The target was Loki profilin-2.

Target sequence: MSEKIEGIIDDLLNVEENADAIAIIGKDGQIVTQTENWNVSNDLEIINELLNEKLALGEKGITSLSIQGIKYMIVENTEERKIGTNITGKGHVLICPIPIGGPGALIAYVNPRAGPRDLLFNVQEYAKKLINLI

Starting nanobody sequence, numbered sequentially along the chain: EVQLVESGGRLVRTGGSLRLSCAASGLFIYKYTMSWFRQAPGKEREVVADIYLDGSYTWHADFVKGRFTISRDNAKNTVYLQMNSLKPEDTAVYYCARRSIFLLSKSYHWGQGTQVTVSS

Folding the sequences together gives this model.
Amino acid sequence: MSEKIEGIIDDLLNVEENADAIAIIGKDGQIVTQTENWNVSNDLEIINELLNEKLALGEKGITSLSIQGIKYMIVENTEERKIGTNITGKGHVLICPIPIGGPGALIAYVNPRAGPRDLLFNVQEYAKKLINLI
Amino acid sequence: EVQLVESGGRLVRTGGSLRLSCAASGLFIYKYTMSWFRQAPGKEREVVADIYLDGSYTWHADFVKGRFTISRDNAKNTVYLQMNSLKPEDTAVYYCARRSIFLLSKSYHWGQGTQVTVSS
Repeated sequence: MSEKIEGIIDDLLNVEENADAIAIIGKDGQIVTQTENWNVSNDLEIINELLNEKLALGEKGITSLSIQGIKYMIVENTEERKIGTNITGKGHVLICPIPIGGPGALIAYVNPRAGPRDLLFNVQEYAKKLINLI
Repeated sequence: EVQLVESGGRLVRTGGSLRLSCAASGLFIYKYTMSWFRQAPGKEREVVADIYLDGSYTWHADFVKGRFTISRDNAKNTVYLQMNSLKPEDTAVYYCARRSIFLLSKSYHWGQGTQVTVSS
């Protein structure tokens, strides 16, 4: 695993207090790395379906996903970002496709103390740093 | 820049107590497994205790179990090692360490160390 990818993720975790876990999906749809507190390996099928779906104008696409047994309702689904929230207050998932439209992604768990959009700009900026590394 | 700065090491008598501190900057310690290691002269570093990222679980090596306790204060971004019933064989440089957060990595970021010396 590249030390550069690890450094970028460490930096993100330490500028965004409410980003508690990260997973990186490569261009081949496989996990490049993930933090030890969050294992998305059993959820790759739905993650890759979400990253690779092609939506017509007005089409909603996938409306929920589960990661490690927690269900997230998708509240935003674009080629630039996908945002899920757990309706019982167990947090949010922010998915930033890399490049825009996929097939890779930075996926962040956002703790419930934050709103799902509070971290969006910084997480997207850090996802851009990975585009030539995955 | 991640920095781990240990303090509190000093000379103590056998049977004495000591509390080591590890002040962290450049990271939120609650997001990582944090460890204390020690290295006696001429020996390899050995793990003394771990505190896991969720804070509910700690681990202590058998040679210190019942005598040493790892803890943390997230508000102060500081990890502690309470050392009781000290023995001469506890004499070592004690290091605070942050374990890599990545599932397959076993690397650490190390502090500078603090000397503990236990005399008769």

All structures and mutation effects described here were inferred from computer predictions, and none was measured.

The first variant, Ile101Pro in the binder's CDR3, ranked better than the starting design and became the parent sequence. The starting nanobody could not be placed reliably on the target, whereas Pro101 rested against target Leu13 and shared a main-chain hydrogen bond with target Glu36. Proline restricts the backbone, so it may have held the loop in a shape suited to this surface.

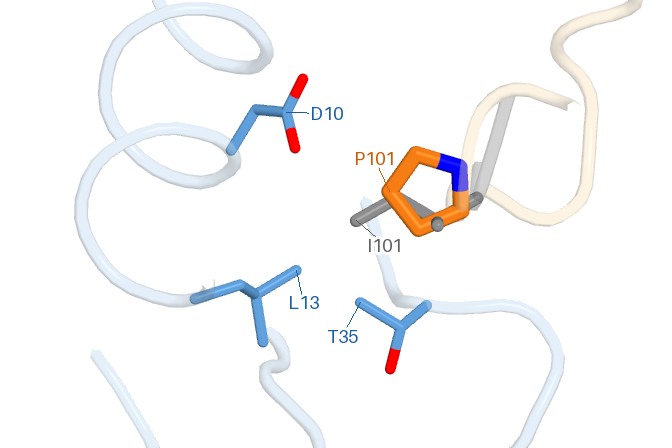
Ile101Pro, with the old side chain in gray, the new one in orange, and target Asp10, Leu13 and Thr35 in blue. Here and below, any dashes link polar atoms that lie close in one sampled model; a bond that most other predictions lack is treated as absent in the text.

Phe28Val, in CDR1, was predicted to be severely damaging and was dropped. Phe28 had lain against target Asn14 and Glu17, and with valine the binder had no dependable placement. The shorter side chain may have been unable to reach that patch.

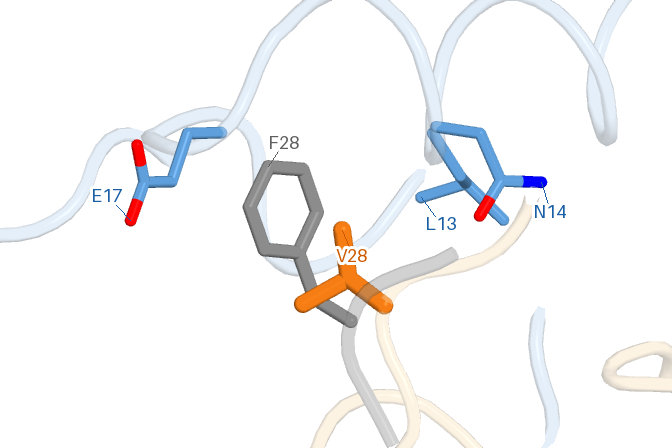
Phe28Val beside target Leu13, Asn14 and Glu17.

The CDR1 pair Phe28Ile/Tyr30Ser was predicted to be tolerated, but brought no gain and was not kept. Ile28 still covered target Asn14 and Glu17, and its backbone hydrogen-bonded to Asn14, suggesting that an aromatic ring was not essential here. Ser30 gave up the tyrosine's hydrogen bonds to target Asp20, Arg113 and the Glu17 backbone. Elsewhere, binder Lys31 gained contact with target Leu13 while binder Phe102 left target Thr33, so gains and losses may have cancelled.

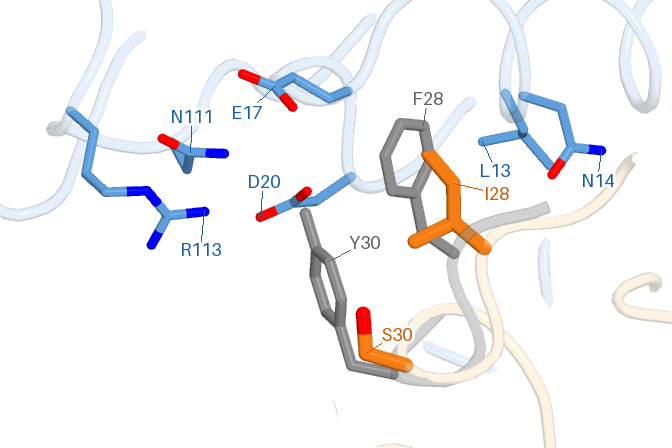
Phe28Ile/Tyr30Ser with target Asn14, Glu17, Asp20 and Arg113.

Thr33Tyr/Arg99Lys, spanning CDR1 and CDR3, ranked level with the parent sequence, which stayed in place. Both positions faced target Glu36. Lysine preserved the arginine's salt bridge, while tyrosine replaced the threonine's hydrogen bond with packing. The backbone of binder Gly26 also gained a hydrogen bond to target Asn14, and binder Phe102 lost contact with target Thr33.

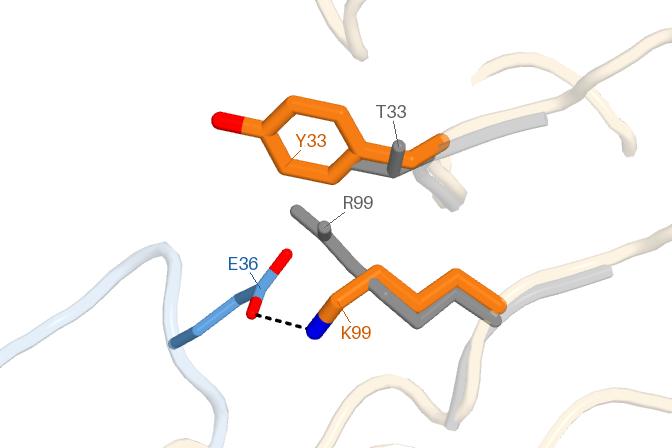
Thr33Tyr/Arg99Lys around target Glu36.

Lys31Tyr/Pro101Ala produced a large predicted loss and was discarded. In CDR1, Lys31 had hydrogen-bonded to the backbone of target Leu13, Glu16, Glu17 and Ala19. A lysine's ammonium group suits such a cluster of carbonyl oxygens in a way that tyrosine cannot copy. However, alanine also removed the proline's constraint on CDR3, so the loss of a well-defined complex could not be assigned to either mutation.

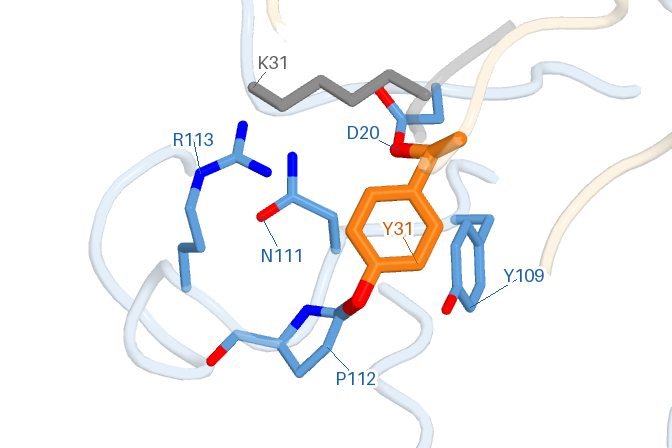
Lys31Tyr near target Asp20, Tyr109 and Arg113, with the old binder laid onto the new pose.

Arg99Asn/Pro101Arg underperformed in silico and was not carried forward. The mutations removed both the charge that had paired with target Glu36 and the ring that had met target Leu13. No reliable arrangement emerged, and either change could have been responsible.

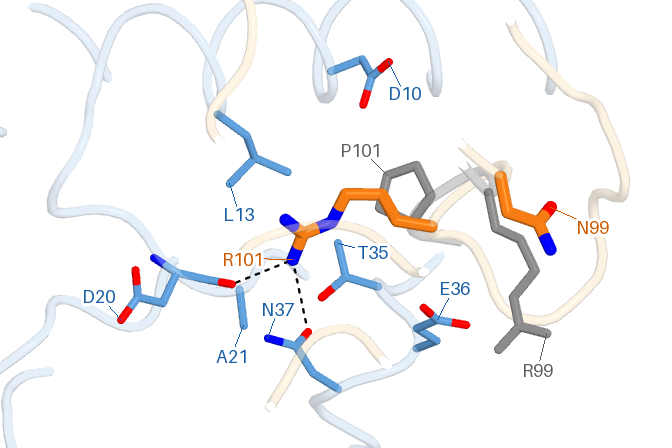
Arg99Asn/Pro101Arg with target Asp10, Leu13 and Glu36.

Leu27Tyr, in CDR1, ranked worse, leaving the parent sequence unchanged. Leu27 had only grazed target Asn14, yet with tyrosine the binder's position became uncertain. So marginal a contact did not explain the loss.

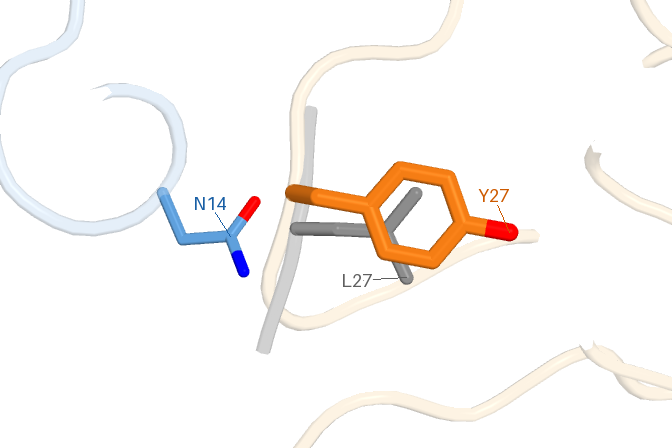
Leu27Tyr next to target Asn14.

For Phe102Met, in CDR3, the predicted effect was probably negative, and phenylalanine was retained. Its ring had sat against Glu6, Ile9 and Asp10 on a target helix, as well as target Thr33 and Thr35. Methionine kept all of these but Asp10, while binder Gly26, Lys31 and Ser105 gained contacts with target Asn14, Leu13 and Glu6, respectively. The more flexible side chain may have fitted this site less snugly.

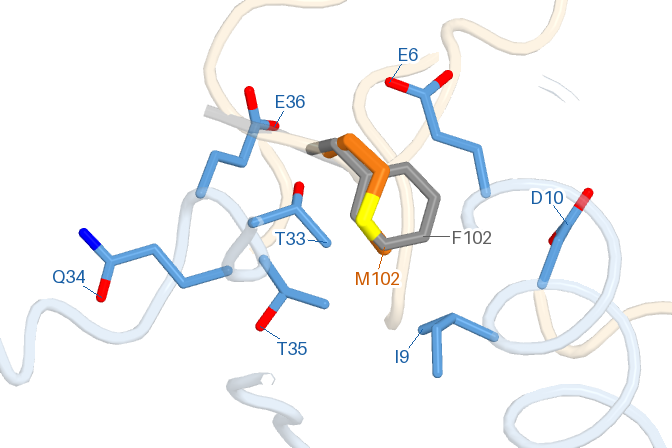
Phe102Met among target Glu6, Ile9, Asp10, Thr33 and Thr35.

Phe102Trp was predicted to be damaging and was set aside. With tryptophan, the nanobody no longer docked convincingly. Since phenylalanine and methionine had both been accommodated, the larger indole probably exceeded the space between the target helix and target Thr33 and Thr35.

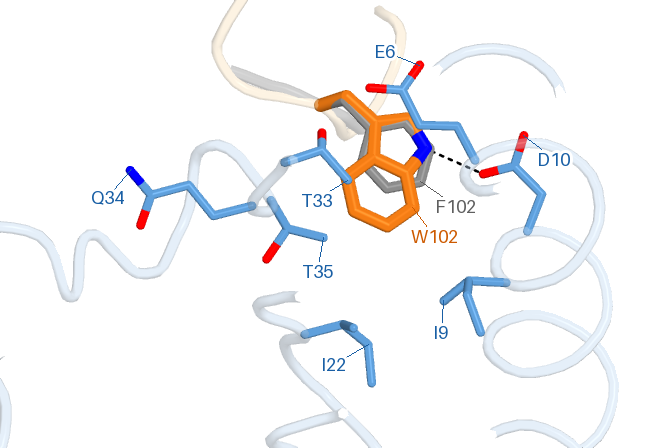
Phe102Trp among target Glu6, Ile9, Ile22, Thr33 and Thr35.

Phe28His/Pro101Leu ranked far worse than the parent sequence and was rejected. Histidine put a more polar ring where phenylalanine had covered target Asn14 and Glu17, and leucine freed the backbone beside target Leu13 and Glu36. The modelled complex was unreliable, and the two effects could not be separated.

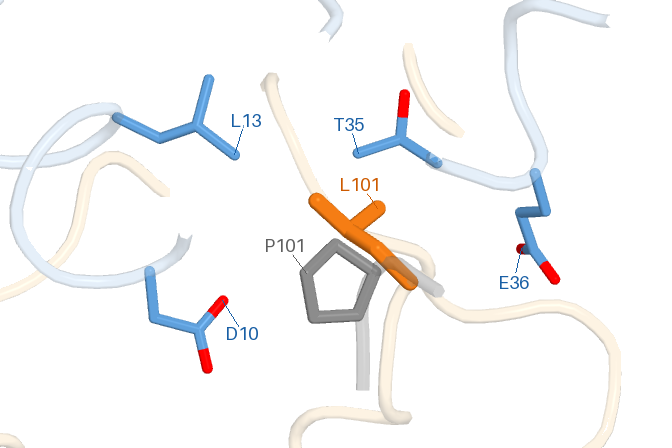
Pro101Leu with target Asp10, Leu13, Thr35 and Glu36.

Pro101Arg on its own probably underperformed in silico, so proline stayed. Even with binder Arg99 intact, the proline's contacts with target Leu13 and Glu36 gave way to an uncertain placement. Every sequence lacking Pro101 had shared this problem, consistent with a role for proline in shaping the loop.

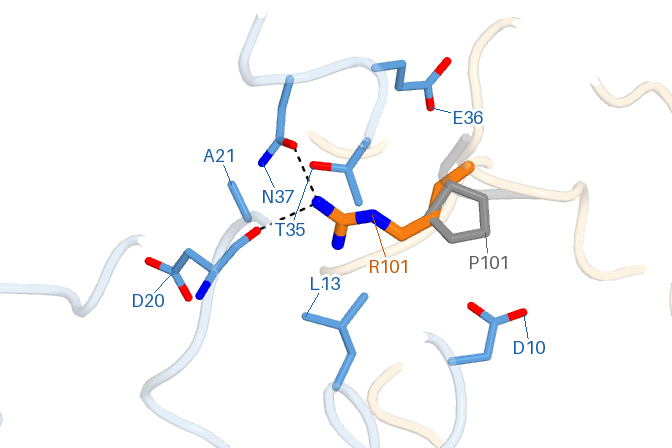
Pro101Arg with target Asp10, Leu13, Asp20 and Glu36.

Leu103His, in CDR3, was predicted to be neutral and was not adopted. Leu103 had made a main-chain hydrogen bond with target Gln34 and leaned on target Glu36, whereas histidine hydrogen-bonded to target Glu6. Binder Tyr30 gained contacts with target Asp20 and Asn111, and binder Lys31 with target Leu13. In exchange, binder Tyr32 and Phe102 let go of target Asp10, and binder Thr33 of target Glu36. The interface was apparently rearranged without net benefit.

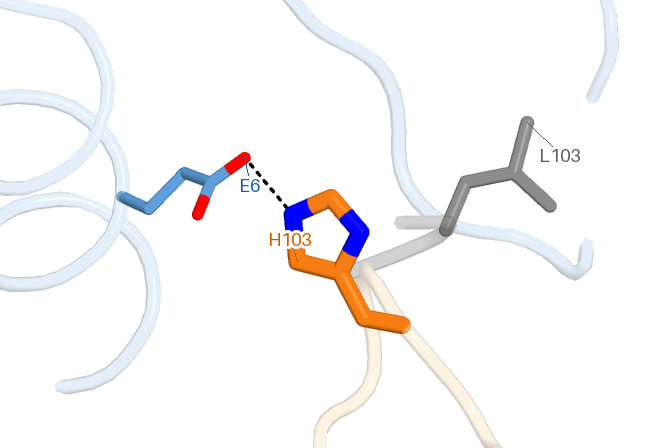
Leu103His and target Glu6, with the old binder laid onto the new pose.

Leu103Asp gave a probable predicted loss and was not kept. The contacts with target Gln34 and Glu36 could no longer be assigned, because the binder had no trustworthy position. A carboxylate may have been repelled by target Glu6 and Glu36, a difficulty that neither leucine nor histidine would face.

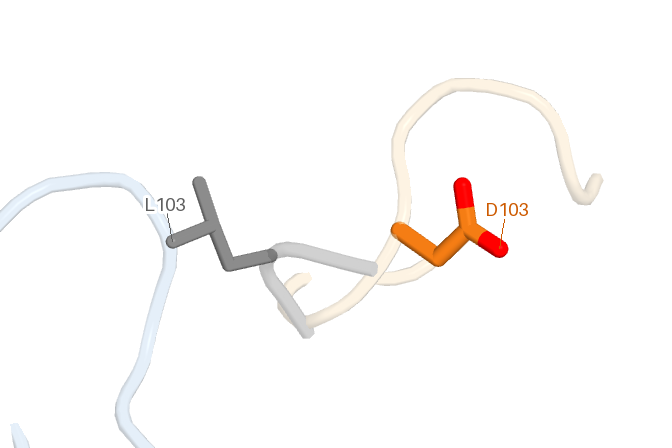
Leu103Asp, with the old binder laid onto the new pose and no target residue close enough to draw.

Leu27Gln ranked about the same as the parent sequence and did not replace it. Glutamine lost the leucine's faint contact with target Asn14, and the binder shifted. Its Tyr30 traded hydrogen bonds to target Glu17 and Asp20 for packing against Asn111 and Arg113, its Phe28 left target Glu17, and its Lys31 met target Asp20. Direct contact from position 27 therefore seemed dispensable.

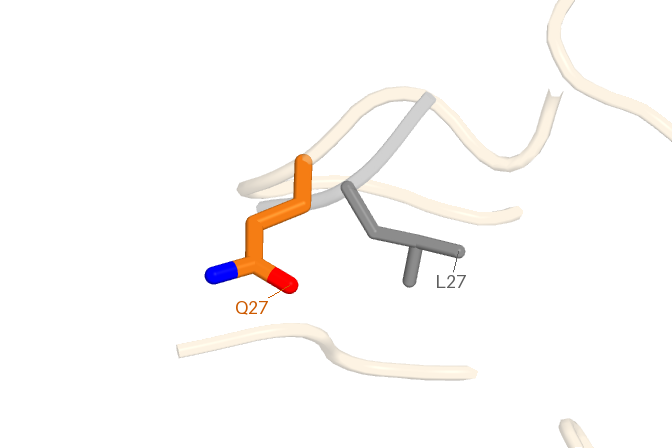
Leu27Gln, with the old binder laid onto the new pose and no target residue within drawing range.

Thr33Ser/Leu53Tyr, in CDR1 and CDR2, was predicted to be advantageous and became the new parent sequence. Serine kept the hydrogen bond to target Glu36, and Tyr53 lay against target Glu36 and Asn37 as leucine had. Binder Tyr30 and Lys31 also settled against target Asp20, and Lys31 against target Leu13. The broad tyrosine ring may have suited the polar target loop better, although neither mutation was tested alone.

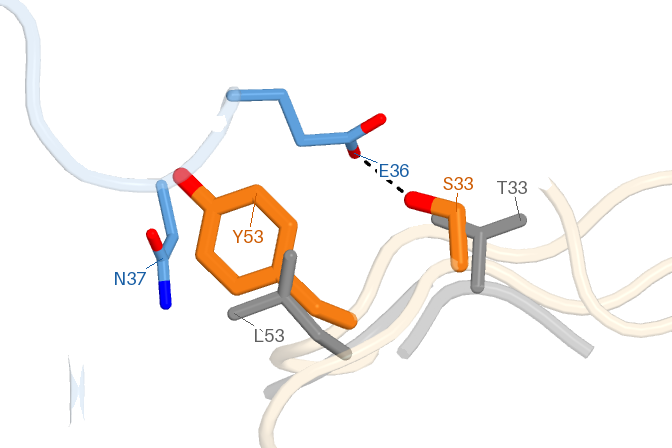
Thr33Ser/Leu53Tyr beside target Glu36 and Asn37.

The predicted effect of Pro101Phe/Phe102His was strongly negative, and the pair was dropped. In the parent sequence, Pro101 touched target Asp10 and Leu13 and bonded to the Glu36 backbone, while Phe102 occupied the site around target Ile9. The variant had no credible docking. A looser loop, a polar ring in a partly hydrophobic site, or both could have been the cause.

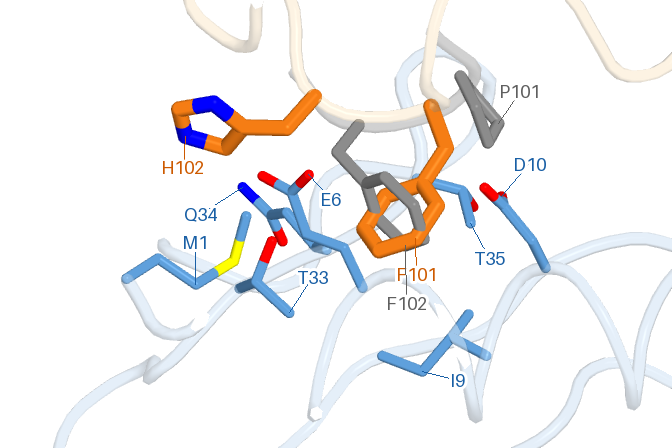
Pro101Phe/Phe102His with target Glu6, Ile9, Asp10, Thr33 and Thr35.

Phe102Leu outperformed the parent sequence in silico and was carried forward. Leucine kept the packing against target Glu6, Ile9, Thr33 and Thr35 but not Asp10, and binder Ser100, Ser105 and Ser107 all gained hydrogen bonds to target Glu6. Methionine had touched the same residues without benefit, albeit in an earlier parent sequence. Leucine's compact, branched shape may have let the surrounding loop close around Glu6.

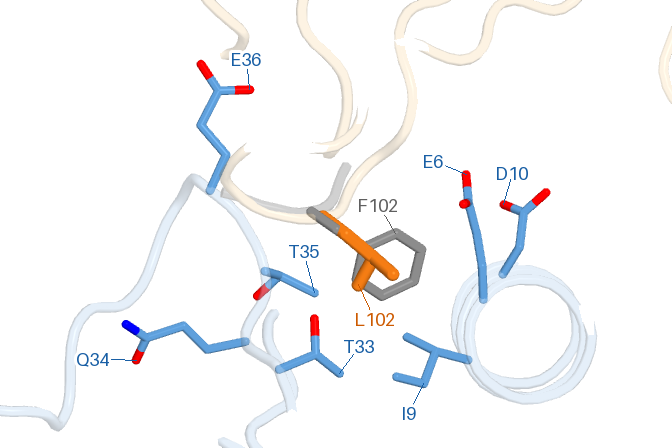
Phe102Leu among target Glu6, Ile9, Asp10, Thr33 and Thr35.

Leu103Arg/Leu104Gly yielded a slight predicted gain and was kept. Arg103 preserved the main-chain hydrogen bond with target Gln34 and the packing against Gln34 and Glu36. It also reached target Asn39 and hydrogen-bonded to the backbone of target Glu36 and Trp38, as suits a long side chain ending in hydrogen-bond donors. Position 104 made no lasting contact before or after, but glycine could have altered the loop, so the gain could not be credited to arginine alone.

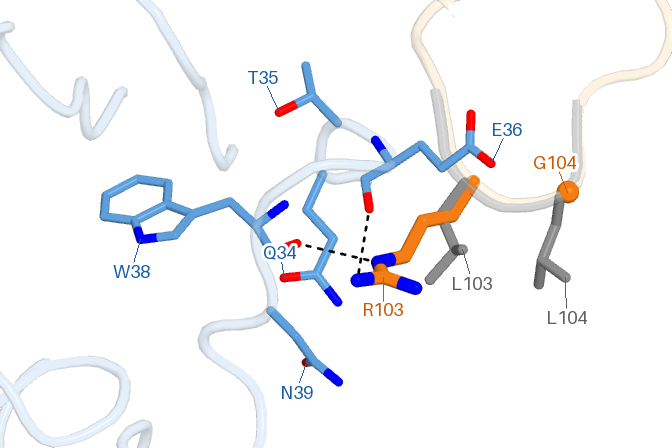
Leu103Arg/Leu104Gly with target Gln34, Glu36, Trp38 and Asn39.

The best design overall carried Thr33Ser/Leu53Tyr/Ile101Pro/Phe102Leu/Leu103Arg/Leu104Gly. It ranked far better than the starting nanobody, and its interface was predicted with moderate confidence.

Final sequence: EVQLVESGGRLVRTGGSLRLSCAASGLFIYKYSMSWFRQAPGKEREVVADIYYDGSYTWHADFVKGRFTISRDNAKNTVYLQMNSLKPEDTAVYYCARRSPLRGSKSYHWGQGTQVTVSS

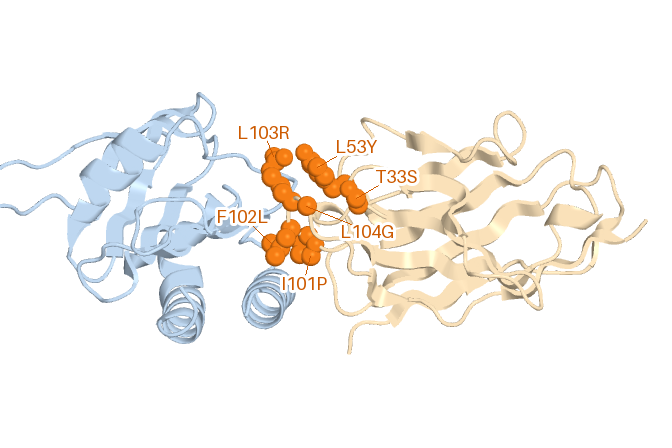
The final complex, with the target in pale blue, the binder in pale orange, and side chains that differ from the start as orange spheres.

Taken together, the predictions favored a CDR3 that bridged the target's Glu6 to Asn14 helix and its Thr33 to Asn39 segment. They preferred proline at binder position 101, against target Leu13, and a compact hydrophobic residue, leucine, at 102, against target Ile9. Arginine at 103, together with glycine at 104, added a little. Around this core, binder Ser100, Ser105 and Ser107 offered hydrogen bonds to target Glu6, and binder Arg98 and Tyr32 engaged target Asp10, although these positions were never varied.

In the other binder loops, the predictions favored a sizeable hydrophobic side chain at 28, lysine at 31 to meet the target backbone, and a small hydroxyl residue at 33 paired with tyrosine at 53, beside target Glu36 and Asn37. They argued against replacing Pro101, placing valine at 28 or tyrosine at 27, and enlarging 102 to tryptophan. With less certainty, they also disfavored methionine at 102 and a negative charge at 103, next to this acidic target surface.